Reading an antibody interface on a Rhizobium monooxygenase

The target is an antibiotic biosynthesis monooxygenase protein from Rhizobium, possibly a single domain of it: MIKTLWLQTSAILFGSLLVGPVVQTEALAQESQDYAKIANGAYSVVAEVRAKPGKEAELRAVTLPLIDLVRSDPANLVYFLQENRQLPGHFIFYEIFANEADFEAHNAMPYVKEWFAKLPELADGGVKVMRMQILTPAE

The starting binder was an antibody Fv, made of a VH and a VL chain: VH: EVKLVESGGGLVQPGGSLKLSCAASGITFSNYPMSWVRQTPEKRLEWVAYINNDGSKIYYPDTVKGRFTISRDNAKNSLYLQMSSLRSEDTAMYYCARVENRGGSSRLLAVWGAGTTVTVSS VL: DIQMTQSPSSLSASLGGKVTITCKASQDIHYKLAWYQHKPGKGPRLLIQYGFRRLPDIPSRFTGSGSGRDYSFSISNLEPEDIAIYYCLQFDEGYTFGGGTQLEIK

Residues are numbered sequentially along each chain, not by an antibody convention. The site centred on two helical stretches of the target, one carrying D68, L69, R71 and S72, the other P110, Y111 and E114, with D73 and M109 in adjoining loops. VH reached the first stretch through CDR-H3, while CDR-L1 and CDR-L2 of VL spanned both. Every structure and binding effect described here, however believable, was computed and not measured. Each trial mutated the best design so far, called the incumbent, and was compared with it.

The first trial was VH R102→Y. This CDR-H3 arginine hydrogen-bonded through its backbone to target R71, and also bonded to the backbone of target R71 and N76. If I had to sum up the prediction in two words, they would be "far worse". The variant had no reliable pose from which to read new contacts. Arginine's long, flexible side chain can deliver hydrogen-bond donors to backbone carbonyls, which a rigid tyrosine probably could not reproduce. The starting design remained the incumbent.

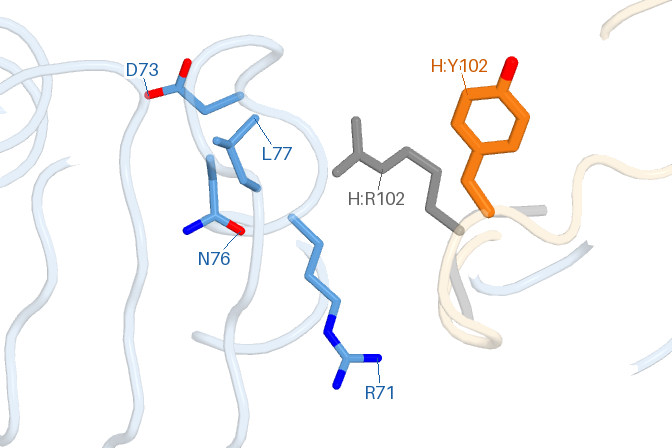
VH R102→Y near target R71, D73, N76 and L77, with the old side chain in gray, the new one in orange and target residues in blue. Only one of the repeated predictions is pictured each time, with dashes for its possible hydrogen bonds; the discussion ignores those that don't recur across predictions.

Next came VH S106→T, also in CDR-H3, where the serine's backbone hydrogen-bonded to target D68. In simulations of the complex, the variant was predicted to bind less favorably than the incumbent and was dropped. Its placement on the target was uncertain. Threonine keeps the hydroxyl but adds a methyl group, and that bulk may have disturbed the loop shape that presented the backbone to D68.

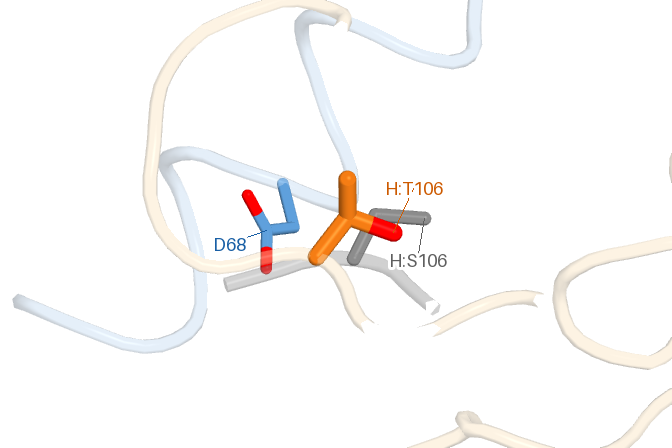
VH S106→T beside target D68.

VL Y50→R replaced a CDR-L2 tyrosine that rested against target D68, L69 and S72. Note that this mutation sharply weakened predicted affinity, so it was not kept. No dependable pose emerged. An arginine near D68 might have promised a salt bridge, but the tyrosine's likely job was to cover the helix with a broad, flat ring.

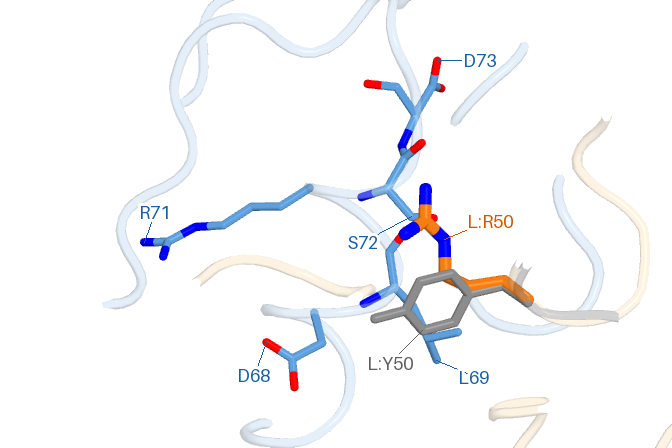
VL Y50→R, laid onto the earlier design's pose, with target D68, L69, R71, S72 and D73.

VL R53→H changed another CDR-L2 residue. The arginine hydrogen-bonded to target S72 and Y111, packed against S72 and D73, and formed a salt bridge with D73. The change seemed to help greatly in the model, and the variant became the incumbent. Histidine gave up the salt bridge and the bond to S72, but kept the bond to Y111 and lay against S72, D73 and M109. Nearby, VL Q49 gained packing on target S72 and a hydrogen bond to its backbone, and VL F52 reached target P110. In exchange, VH R102 and S105 lost some hydrogen bonds. A compact ring probably let VL sit more snugly, which would explain how losing a salt bridge could be worthwhile.

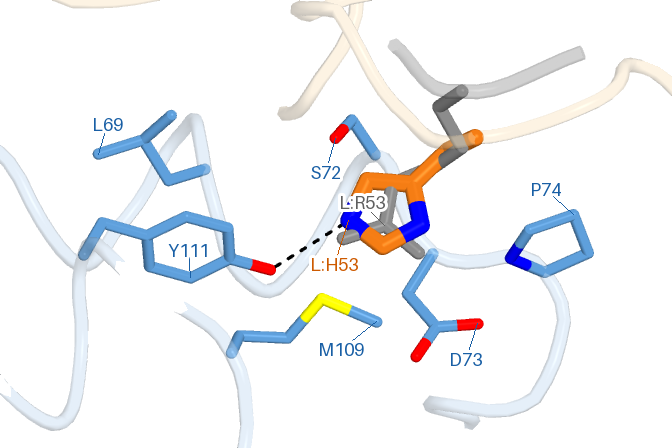
VL R53→H among target L69, S72, D73, P74, M109 and Y111.

On this new background came VH S105→T. The CDR-H3 serine had originally bonded to target D68, but in the incumbent it made no consistent contact. In a word, the prediction was "better", and the mutation was carried forward. Threonine hydrogen-bonded to D68 through both backbone and side chain. VH R102 also recovered its backbone bond to target R71 and packed against R71 and S72. Branching at the beta carbon restricts threonine's conformations, so it may have steadied the loop while retaining a hydroxyl for the aspartate.

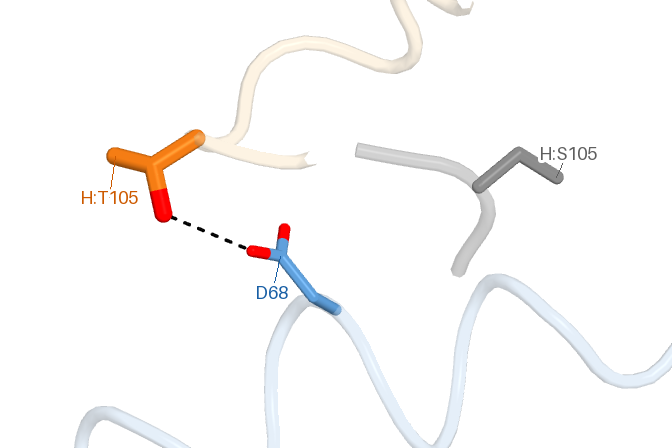
VH S105→T beside target D68, with the old binder laid onto the new pose.

VL Y31→G removed a CDR-L1 side chain that packed against target L69, P110, Y111 and E114 and hydrogen-bonded to E114. The variant was computed to bind far less favorably than the incumbent and was discarded. It could not be placed with confidence. Tyrosine had bridged both helices, and glycine presumably left that space empty while also loosening the loop.

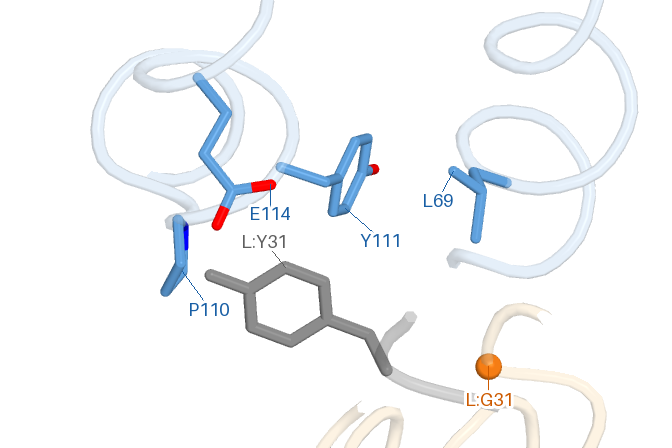
VL Y31→G with target L69, P110, Y111 and E114.

The neighboring mutation, VL H30→T, concerned a histidine that only grazed target L69. Predicted affinity weakened, and the incumbent stood. Threonine grazed L69 in much the same way, so the contacts did not explain the loss.

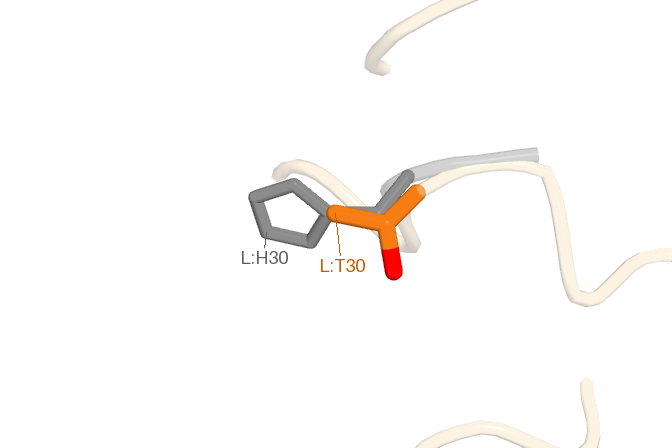
VL H30→T, with no target residue close enough to be drawn.

VL Q49→H altered the framework just before CDR-L2. The glutamine packed against target S72 and hydrogen-bonded to its backbone. This change seemed to hurt modelled binding badly and was set aside. Histidine preserved both interactions, and VL H53 even gained contact with target P74, but VH R102 lost its hydrogen bonds and packing with target R71. The stiffer ring may have shifted the fit enough to pull CDR-H3 away. A mutation can keep its own contacts and still cost those of the other chain.

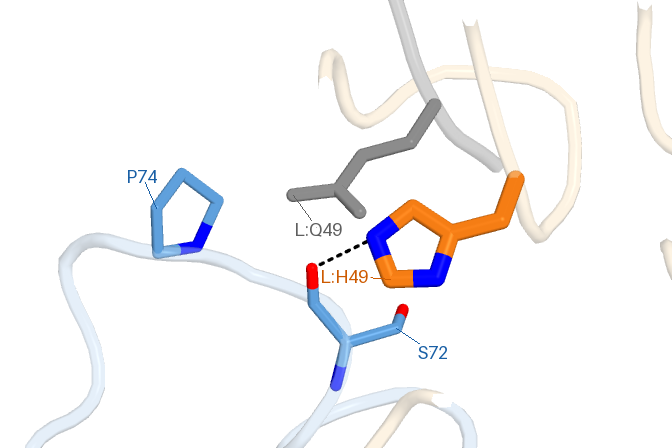
VL Q49→H near target S72 and P74.

VL H30→G returned to the histidine that brushed target L69. Put in a word, the computed outcome was "worse", and the histidine stayed. Glycine was just as marginal to the interface, and VH R102 lost its packing against target S72. Since threonine had also fared worse, histidine may have helped shape CDR-L1, although the contacts offered little evidence for this.

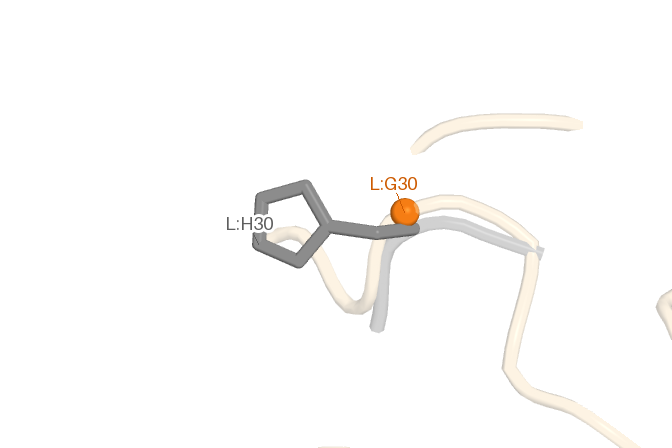
VL H30→G, with no target residue near enough to appear.

VL Y50→I tested a branched aliphatic side chain in place of the ring lying on target D68, L69 and S72. In the simulations it was predicted to bind far less favorably than the incumbent, which was retained. There was no trustworthy pose. Taken with the arginine result, this suggested that neither charge nor hydrophobicity alone could replace tyrosine's flat shape.

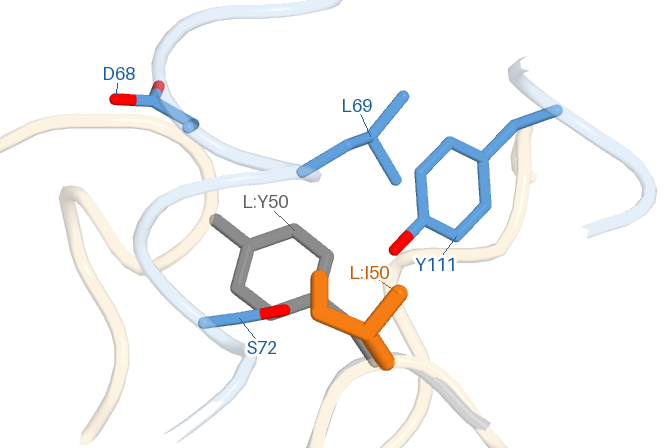
VL Y50→I, laid onto the earlier design's pose, with target D68, L69, S72 and Y111.

VL H53→N exchanged the histidine that packed against target S72, D73 and M109 and bonded to Y111. Note that predicted affinity fell steeply, so histidine was kept. The pose shifted, and asparagine was left packing against and hydrogen-bonding to S72 alone. Asparagine can mimic some of histidine's hydrogen bonding, but it has less surface and reach. Of the three residues tried here, the ring apparently fitted best, with arginine perhaps too long and asparagine too small.

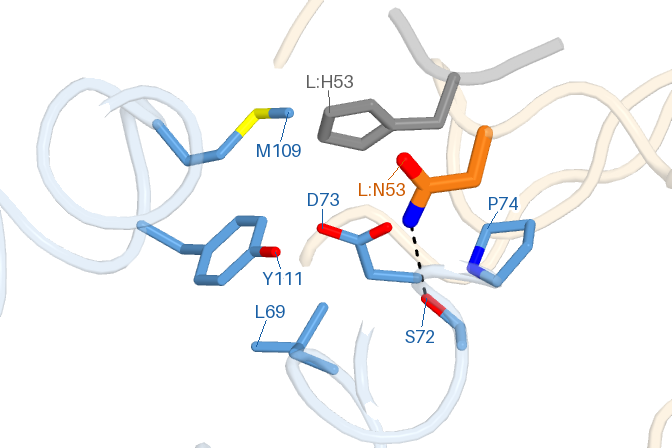
VL H53→N among target L69, S72, D73, P74, M109 and Y111.

VL Y31→N put a small amide where tyrosine had touched target L69, P110, Y111 and E114 and bonded to E114. The change appeared to hurt a great deal in the model and was not adopted. The binding geometry was left unresolved. Asparagine can donate a hydrogen bond, but it was probably too short to reach the glutamate or cover the hydrophobic patch.

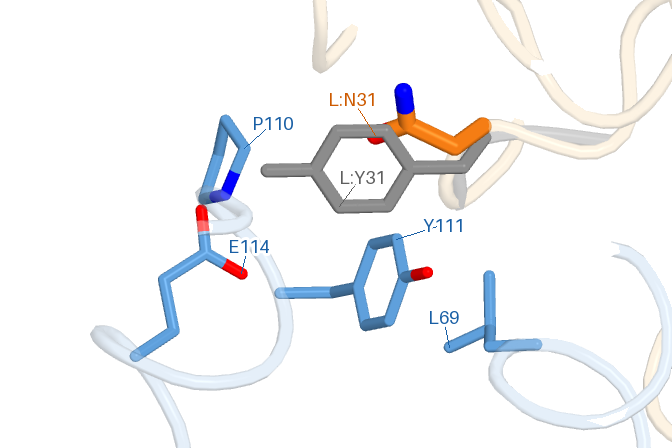
VL Y31→N, laid onto the earlier design's pose, with target L69, P110, Y111 and E114.

VH S106→L revisited the serine whose backbone bonded to target D68. My one-word summary of the prediction would be "worse", and the incumbent was unchanged. The pose moved, and leucine only skimmed D68. VH G103 gained a backbone bond to target R71, while VH R102 lost its own, along with its packing on target S72. As with threonine, extra bulk probably disturbed the loop. A side chain can matter even where the backbone makes the contact.

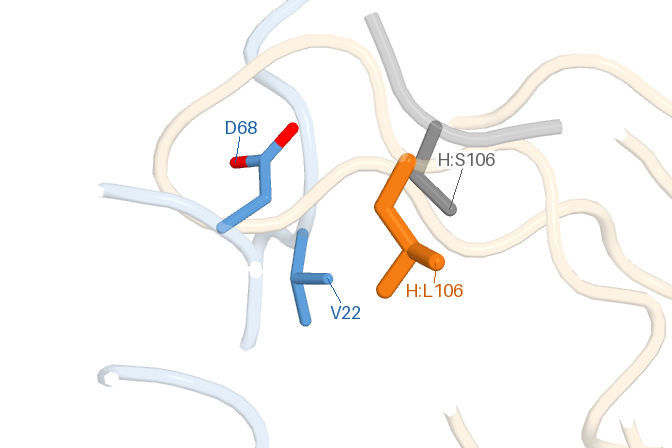
VH S106→L near target V22 and D68, with the old binder laid onto the new pose.

VL Y31→I offered a hydrophobic substitute for the tyrosine that spanned target L69, P110, Y111 and E114. Its modelled binding was far less favorable than the incumbent's, and the variant was dropped. No convincing pose was found. Isoleucine might suit L69 and P110 chemically, but it lacks both the flat ring and a donor for E114.

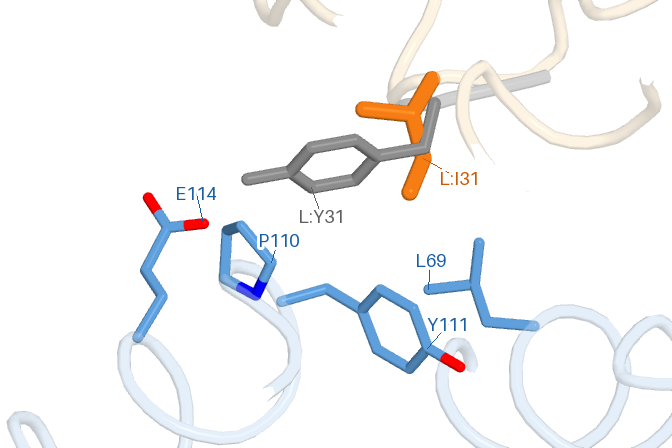
VL Y31→I with target L69, P110, Y111 and E114.

VH R102→D reversed the charge of a residue that now exchanged backbone-involving hydrogen bonds with target R71 and packed against R71 and S72. Note that this greatly weakened predicted affinity, so arginine remained. The variant's pose was unreliable. Pairing an aspartate with target R71 might sound attractive, but its short side chain cannot donate to backbone carbonyls, and target D68 and D73 may have repelled it. Like tyrosine, it lacked arginine's combination of flexible reach and positive charge.

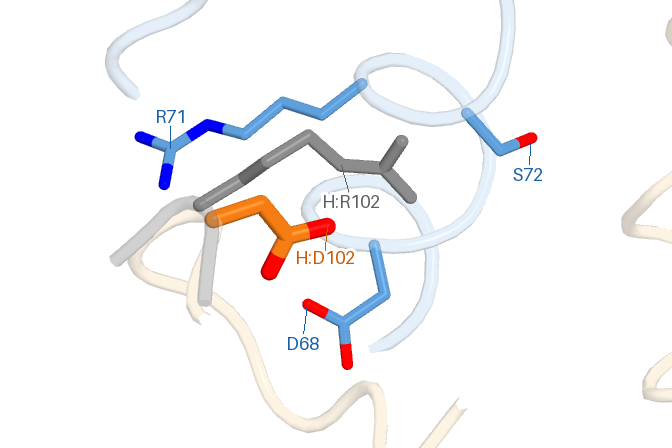
VH R102→D, laid onto the earlier design's pose, with target D68, R71 and S72.

VL Y31→V placed a small branched residue at the tyrosine's contact with target L69, P110, Y111 and E114. The change seemed to hurt predicted binding severely, and tyrosine was retained. Again the model gave no firm pose. Glycine, asparagine, isoleucine and valine had all fared far worse, consistent with a need for a large ring with a polar tip, although these mutations did not separate the ring's contribution from the hydroxyl's.

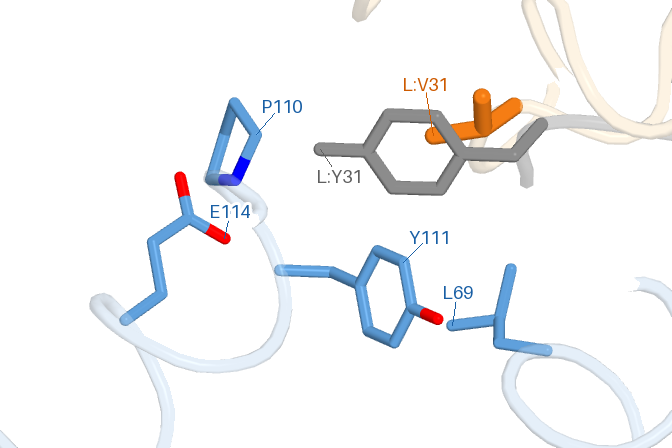
VL Y31→V with target L69, P110, Y111 and E114.

The best design overall therefore carried VL R53→H + VH S105→T. It was predicted to bind far better than the start, with a confidently modelled interface.

Its sequence was: VH: EVKLVESGGGLVQPGGSLKLSCAASGITFSNYPMSWVRQTPEKRLEWVAYINNDGSKIYYPDTVKGRFTISRDNAKNSLYLQMSSLRSEDTAMYYCARVENRGGTSRLLAVWGAGTTVTVSS VL: DIQMTQSPSSLSASLGGKVTITCKASQDIHYKLAWYQHKPGKGPRLLIQYGFHRLPDIPSRFTGSGSGRDYSFSISNLEPEDIAIYYCLQFDEGYTFGGGTQLEIK

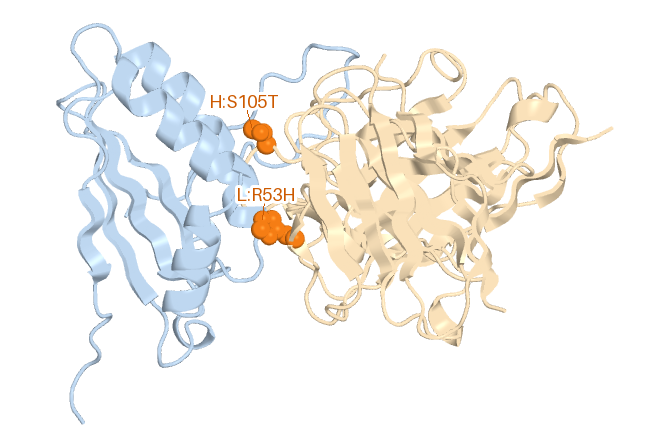
The whole final complex, with the target in pale blue, the binder in pale orange and the side chains that differ from the start as orange spheres.

For this target, the predictions favored rings across the two helices. VL 31 called for tyrosine to cover target L69, P110 and Y111 and bond to E114, and VL 50 for tyrosine against target D68, L69 and S72. At VL 53, a compact histidine touching target M109 and bonding to Y111 was preferred to a salt bridge with D73. Glutamine was favored at VL 49, beside target S72, and histidine at VL 30, for less clear reasons. VL F52 and P56, which rested on target P110 and P74 respectively, went untested.

In CDR-H3, the predictions favored polar contacts with the D68 helix: a long arginine at VH 102 for target R71, a threonine at VH 105 offering its hydroxyl and backbone to D68, and a small serine at VH 106. They argued against replacing either tyrosine with the non-aromatic residues tried, shrinking VL 53 to an amide, putting a histidine ring at VL 49, adding bulk at VH 106, and choosing a charge simply because the opposite charge lay nearby.